Interviewer: The target is a DUF7147 domain-containing protein from Abyssicoccus albus, possibly just one domain of it.

Its sequence is: MTQHIIKLGEGYGDLYEIHTLIKHMPDRIQHGIILHSEHPKKNTMHTSLLIVLSPTEIGQFTPIYGSFEGIKYDPTHNSKRVREFIDIVKSNTSVNHIHEFTVKHSDNFASFSQYEHYLIGLFRNYHLLKPLDFNY

The starting minibinder, 91 residues long, is: SGRRRRINRMLAEILFRARRKFNEAVQKGKIGQALKAVENFIRVLKELERKARKYRSKEFLKHVKRLKRAALKLIKKALPKHYEELRRKLQ

A model of the two together, with the target as the first chain:
């Protein structure tokens, strides 16, 4: 029984699936999350976009969907894909605040599972995930 | 259009439930469970395509087409020995 993040965008490198979730299930969107991370070997920053959904079943872990590190971040220029994410969340959902963090890059970890645990710890610290058995 | 919105909501819920089960099986690295989850995901994609045609949702037909391509890339990466068989089933 383990909290995990459903990794999206694998296979075509765009944010299509996240946009589909937001557009068609807007009432389930609890949080939008933006992560910025510096690549451990390159002098570049990368952005991940995630959404946190309400569970639909008692005892279900909070669903988290994410597209990881596919957006090159430059603090001197607005990222079109980040702006689109913000706009879609704000125009389709009641979410008031999109959480923005600077975090370690996934390449600092031996596996995605280790990166997952790192991020889940962060998200729990900021109270973004429901405790187990929340719907009681 | 409230009816169209409810139909698209239903299609999305079916899709992302199956997507989650697929990802969970692949992420855990158990090949037998991953194969079963992929076969189930293919079946769900075909059903979604049928329903999207029935309800004339061109938007959702586009979603299914894009997700078929994404699924093929994941299958090729995760289950290379089964790729050609599963690709044929997805068509």
């Amino acid at each position: 029984m383990t909290q995990h993040i459903i990794k999206l965008g694998e296979g075509y490198g765009d944010l299509y699936e996240i946009h589909t979730l937001i557009k068609h299930m807007p009432d389930r969107i609890q949080h939008g999350i933006i992560l910025h991370s510096e690549h451990p070997k390159k002098n570049t920053m990368h952005t991940s976009l995630l959404i946190v959904l309400s569970p639909t079943e008692i005892g279900q872990f909070t669903p988290i969907y994410g597209s990881f590190e596919g957006i090159k971040y430059d603090p001197t220029h607005n990222s079109k894909r980040v702006r689109e994410f913000i706009d879609i969340v704000k125009s389709n959902t009641s979410v008031n605040h999109i959480h923005e963090f600077t975090v370690k890059h996934s390449d600092n970890f031996a596996s995605f599972s280790q990166y997952e645990h790192y991020l889940i710890g962060l998200f729990r610290n900021y109270h973004l995930l429901k405790p187990l058995d929340f719907n009681y | 259009s409230g009816r169209r919105r409810r139909i698209n909501r239903m299609l999305a819920e079916i899709l992302f439930r199956a997507r989650r089960k697929f990802n969970e099986a692949v992420q855990k690295g158990k090949i037998g469970q991953a194969l079963k989850a992929v076969e189930n995901f293919i079946r769900v994609l075909k059903e979604l395509e049928r329903k999207a045609r029935k309800y004339r949702s061109k938007e959702f037909l586009k979603h299914v087409k894009r997700l078929k391509r994404a699924a093929l890339k994941l299958i090729k990466k995760a289950l290379p020995k089964h790729y050609e068989e599963l690709r044929r089933k997805l068509q």

Where do they meet?

Designer: Binder helices 1 and 3 face a helical stretch of the target that includes E17, T20, L21 and H24, along with nearby I6, M25 and Y65. All structures and outcomes here are computed predictions, untested by experiment.

Interviewer: The first trial makes the binder swaps R9→H/F16→Y/Q27→L. What do the original residues touch?

Designer: R9 meets target M25 and D27, F16 lies against target E17, T20, L21 and Y65, and Q27 only grazes the surface. With the swaps, predicted affinity is lower. No reliable pose emerges, and no single swap can be blamed.

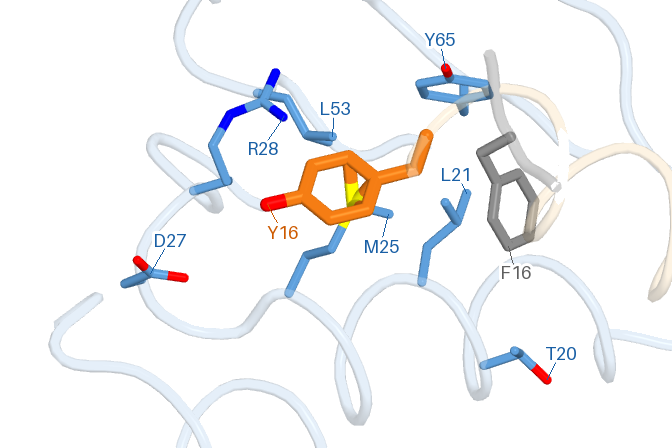
F16→Y near target L21, M25 and Y65, with the old side chain gray, the new one orange and target residues blue. Here and below, any dashes link polar atoms that lie close in one sampled model; the text counts only contacts that most of the models share.

Interviewer: What about F16→E alone, where the phenylalanine also makes a backbone hydrogen bond with target Y65?

Designer: The modelled interaction gets weaker, and placement is uncertain. In this version of the binder, the ring's packing may be hard to spare.

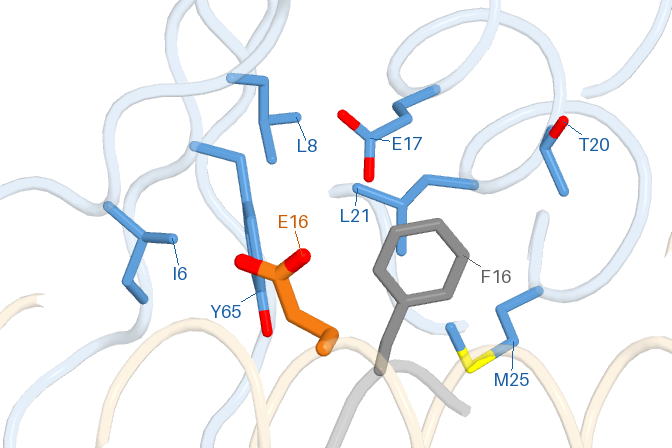
F16→E overlaid on the earlier pose, near target E17, L21 and Y65.

Interviewer: And V26→K, at a position with no consistent target contact?

Designer: It underperforms in silico and lacks a dependable pose. The contacts don't explain why.

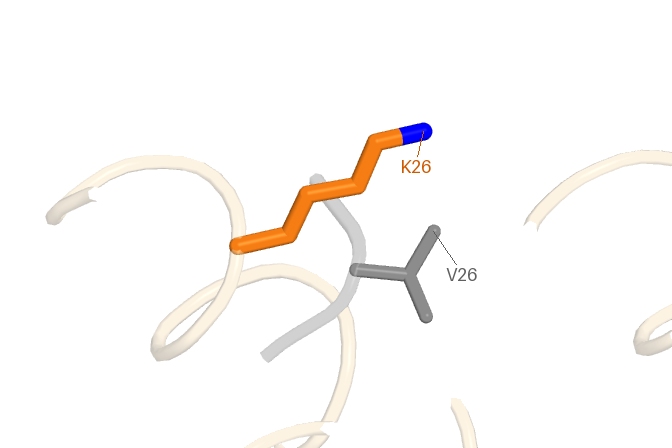
V26→K overlaid on the earlier pose, with no target residue nearby.

Interviewer: Next is F16→D/E49→R/K89→R. Of these, only F16 steadily touches the target, around L21 and Y65.

Designer: That is a predicted loss, with no clear docking. Short, charged aspartate may replace the ring poorly, though the other swaps could contribute.

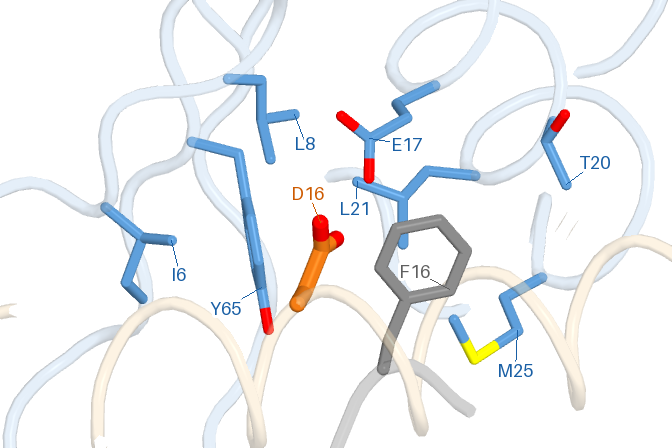
F16→D overlaid on the earlier pose, near target E17, L21 and Y65.

Interviewer: R9→I replaces an arginine that rests on target M25 and forms a salt bridge with D27. What happens?

Designer: Predicted affinity is lower, and the pose is unresolved. Isoleucine offers nothing polar to target D27, which may matter.

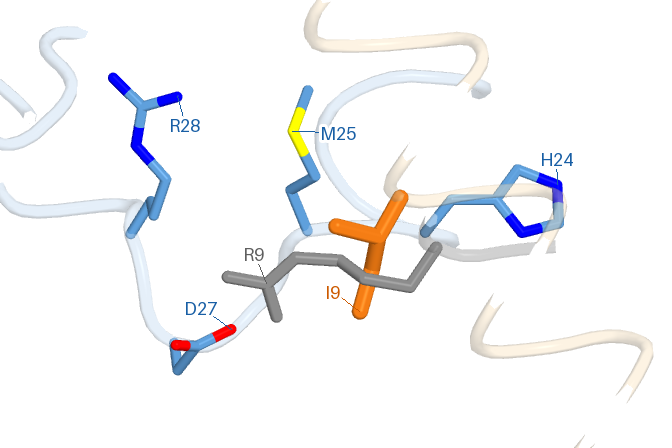
R9→I overlaid on the earlier pose, near target M25 and D27.

Interviewer: How about N8→Q, where the asparagine lies against target H24?

Designer: It is predicted to be damaging. The extra length may fit badly, but there is no trustworthy pose to check. The starting sequence remains the working design.

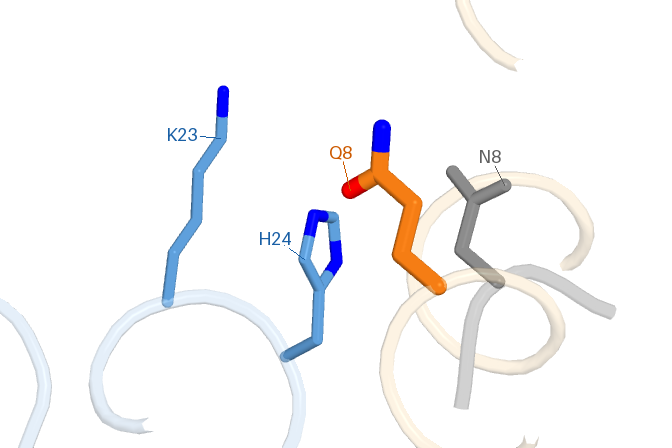
N8→Q overlaid on the earlier pose, near target K23 and H24.

Interviewer: What does K28→I do? That lysine makes no steady contact with the target.

Designer: The modelled interaction gets much stronger, and this becomes the working design. I28 also stays off the target, but contacts shift elsewhere. Binder L15 gains target E17, binder F16 trades target E17 and T20 for R28 and P63, and binder E24 loses its hydrogen bond to target H4. Isoleucine may act indirectly, by changing how helix 1 sits.

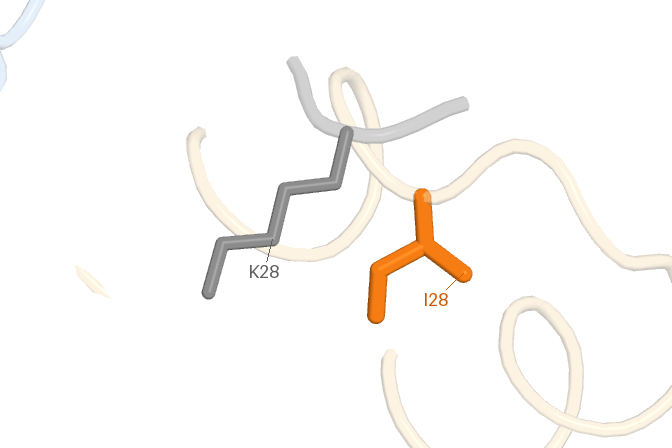
K28→I, with no target residue close enough to draw.

Interviewer: Then comes A12→Q/F16→M/E59→Q. Where do these sit?

Designer: A12 touches target M25, F16 nestles among target M25, R28, L53, P63 and Y65, and E59 makes polar contacts with target K23 and H24. The swaps bring a large predicted loss and no credible pose. Crowding, loss of the ring or a missing salt bridge could each be responsible.

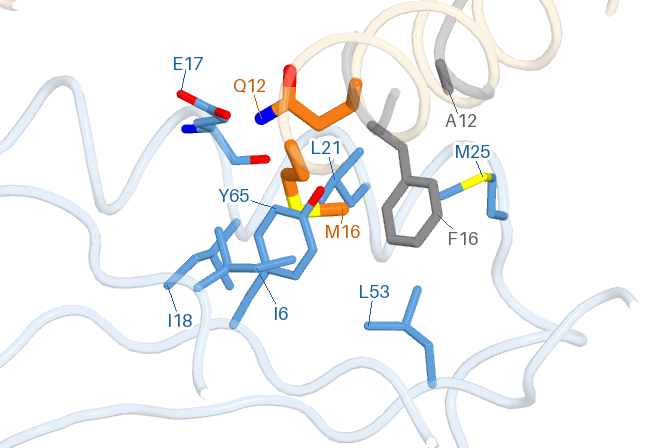
F16→M/A12→Q overlaid on the earlier pose, near target L21, M25 and Y65.

Interviewer: And R66→G? This helix 3 arginine pairs with target D14 and E17 and hydrogen-bonds to the backbone of target G13.

Designer: Predicted affinity is far lower. Glycine keeps no steady contact, so the likely cost is the lost charge pairing, perhaps along with a less stable helix.

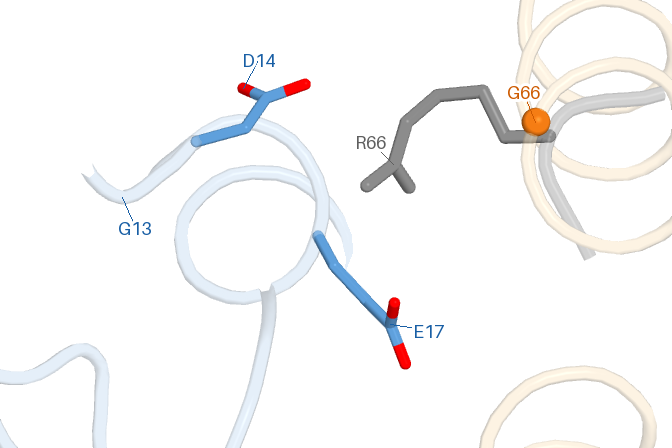
R66→G beside target G13, D14 and E17.

Interviewer: What about L15→Y/R19→Y/R20→L, all on helix 1?

Designer: L15 touches target E17 and L21, and R20 touches target I6. R19 lies along target I6, L8 and Y65 while pairing with D14 and E17. The variant underperforms badly in silico, with no settled pose. Removing positive charge near those acids is a plausible cause, as is adding two bulky rings.

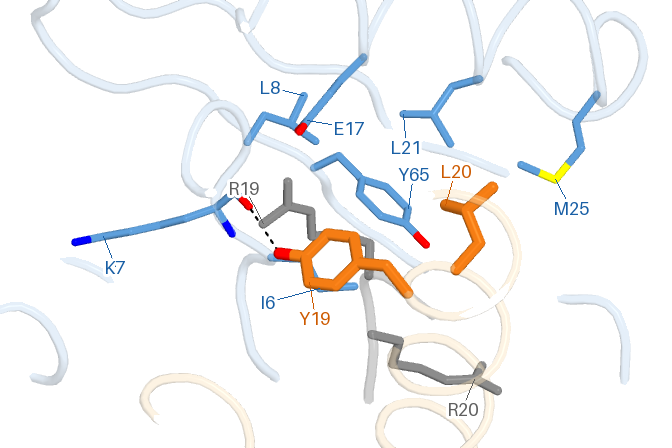
R19→Y/R20→L near target I6, L8, E17 and Y65.

Interviewer: I31→Q changes a helix 1 residue with no lasting target contact. How does it fare?

Designer: It is predicted to be advantageous and joins the working design. Q31 has no lasting contact either, so the interface offers no explanation.

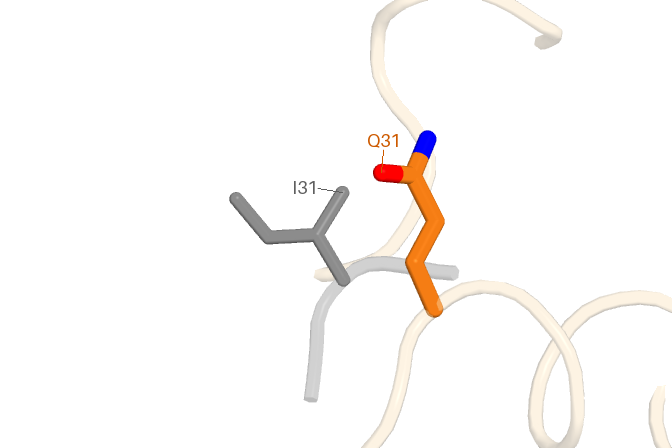
I31→Q, with no target residue close enough to draw.

Interviewer: And K62→Q, where the lysine leans on target Y16?

Designer: Predicted affinity is about the same, so K62 stays. Glutamine only brushes the tyrosine, suggesting that this contact contributes little.

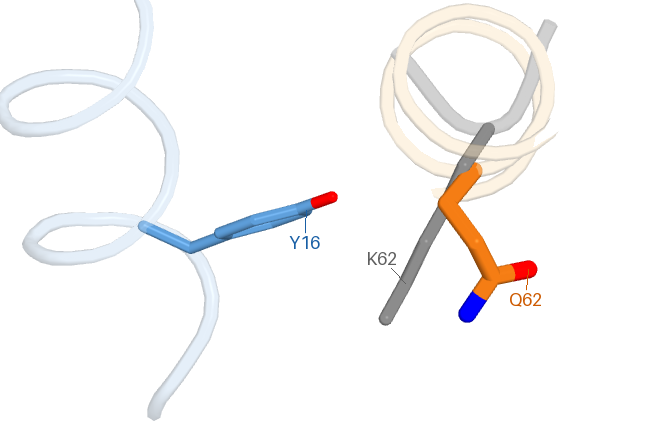
K62→Q beside target Y16.

Interviewer: What does R66→K do, given the arginine's salt bridges to target D14 and E17?

Designer: It is predicted to be tolerated, with no real change, and R66 stays. Lysine keeps the bridge to target D14. Set beside the glycine result, this suggests that a long, positive side chain is what counts.

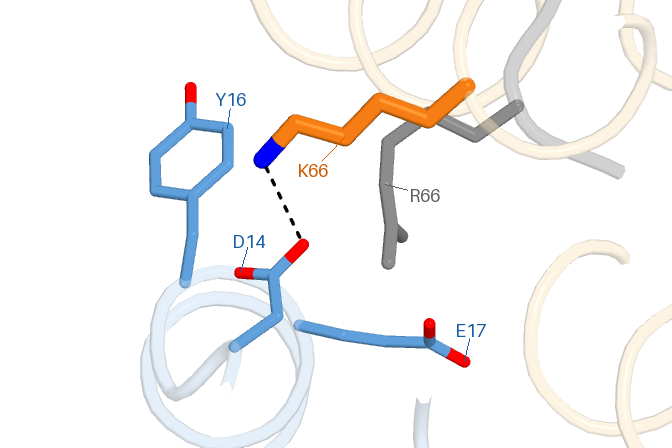
R66→K beside target D14, Y16 and E17.

Interviewer: Now F16→E/Q27→V/A37→P. What is there beforehand?

Designer: F16 contacts target L21, M25, R28, L53, P63 and Y65. Q27 grazes target H4, and A37, in helix 2, has no steady contact. The combination outperforms the working design in silico and replaces it.

E16 keeps its contacts with target M25 and Y65, including the backbone hydrogen bond, and adds a salt bridge to target R28 and another hydrogen bond to Y65. Neither V27 nor P37 engages the target. The new polar contacts may repay the lost packing, but F16→E alone is a predicted loss in the starting design. Its value may depend on the earlier or accompanying swaps, so it can't take sole credit.

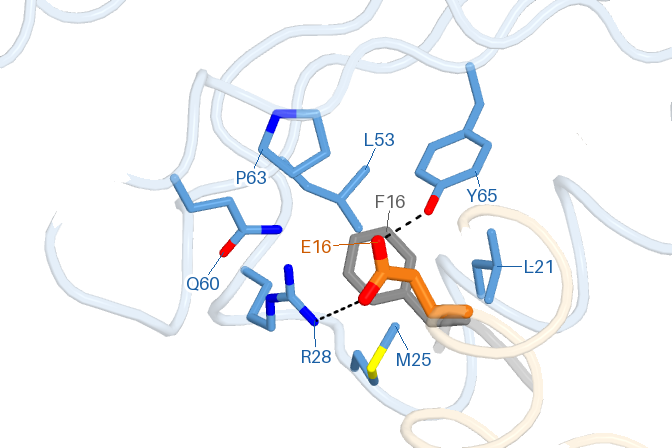
F16→E among target L21, M25, R28 and Y65.

Interviewer: How does R9→S fare, with the arginine still against target M25 and D27?

Designer: The modelled interaction is essentially unchanged, and R9 stays. Serine only skims target H24 and M25, so the salt bridge looks dispensable here. The earlier loss with isoleucine may reflect that side chain or the different background.

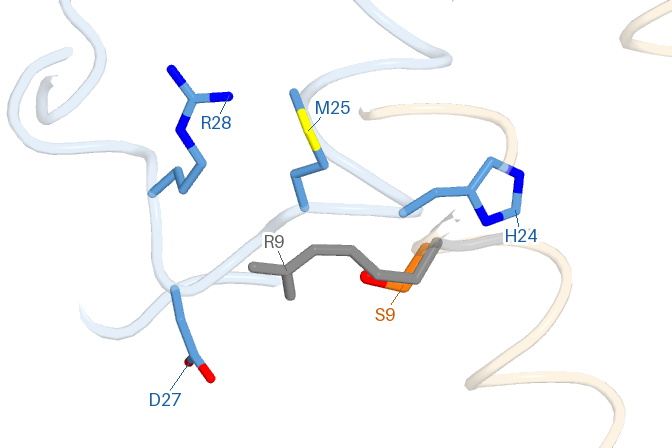
R9→S near target H24, M25 and D27.

Interviewer: And R19→E/R20→K/K62→G?

Designer: R19 lies on target I6, L8 and Y65 and now pairs with target E10 and E17. R20 hardly reaches the target, and K62 rests on target Y16. These swaps are predicted to be severely damaging, leaving no reliable pose. Glutamate at binder position 19 would probably repel the target's acids, though glycine could also loosen helix 3.

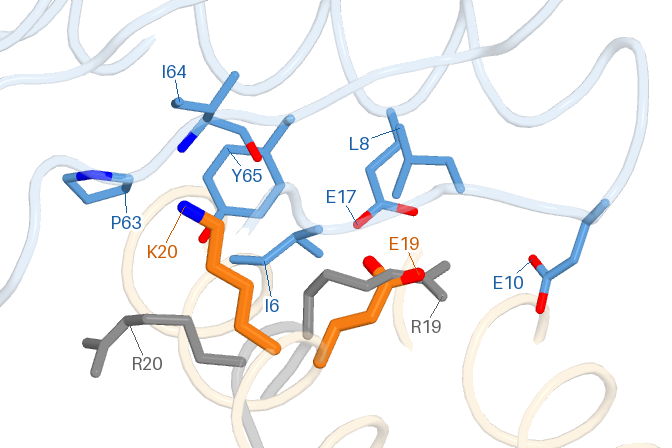
R19→E/R20→K overlaid on the earlier pose, near target I6, E10, E17 and Y65.

Interviewer: What about R9→H alone, at that same contact with target M25 and D27?

Designer: There is neither a predicted gain nor a loss, so the working design stands. Histidine touches both residues and hydrogen-bonds to target D27, which fits a permissive position.

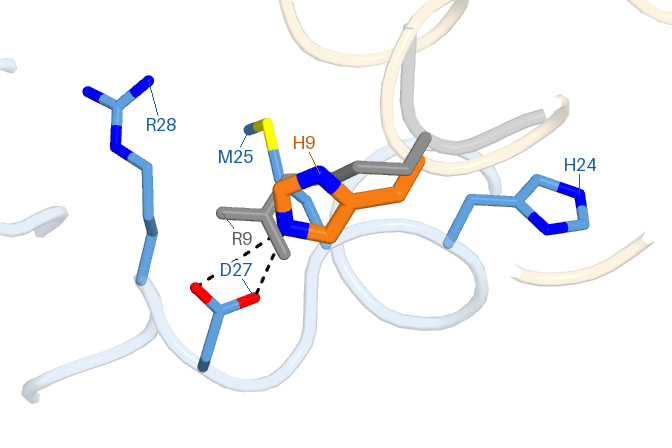
R9→H near target H24, M25 and D27.

Interviewer: Which design comes out best overall?

Designer: The one carrying F16→E/Q27→V/K28→I/I31→Q/A37→P, whose predicted affinity is far higher than at the start.

Its sequence is: SGRRRRINRMLAEILERARRKFNEAVVIGKQGQALKPVENFIRVLKELERKARKYRSKEFLKHVKRLKRAALKLIKKALPKHYEELRRKLQ

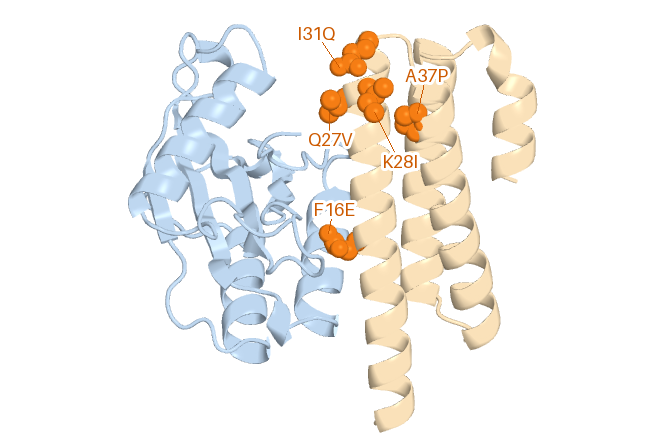
The final complex, with the target pale blue, the binder pale orange and side chains that differ from the start as orange spheres.

Interviewer: So what does this target want from a binder?

Designer: The predictions favor long, positive side chains facing target E10, D14 and E17: arginine at binder position 19, and arginine or lysine at 66. The evidence for 19 comes only from combined swaps. Binder position 16 sits against target M25 and Y65, where phenylalanine supplies packing or, in the final background, glutamate pairs with target R28.

Around these, the modelled binder places small A12 on target M25, nonpolar L15 on target L21, and N8, E59, F60 and H63 along the stretch bearing target T20 and H24. Binder positions 9 and 62 accept the polar replacements tried singly in later designs. Positions off the interface matter too, with isoleucine favored at 28 and glutamine at 31.

The predictions argue against glycine at 66 and against combinations that remove the positive charge at 19. In the starting background, they also disfavor glutamine at 8, isoleucine at 9, lysine at 26 and glutamate alone at 16.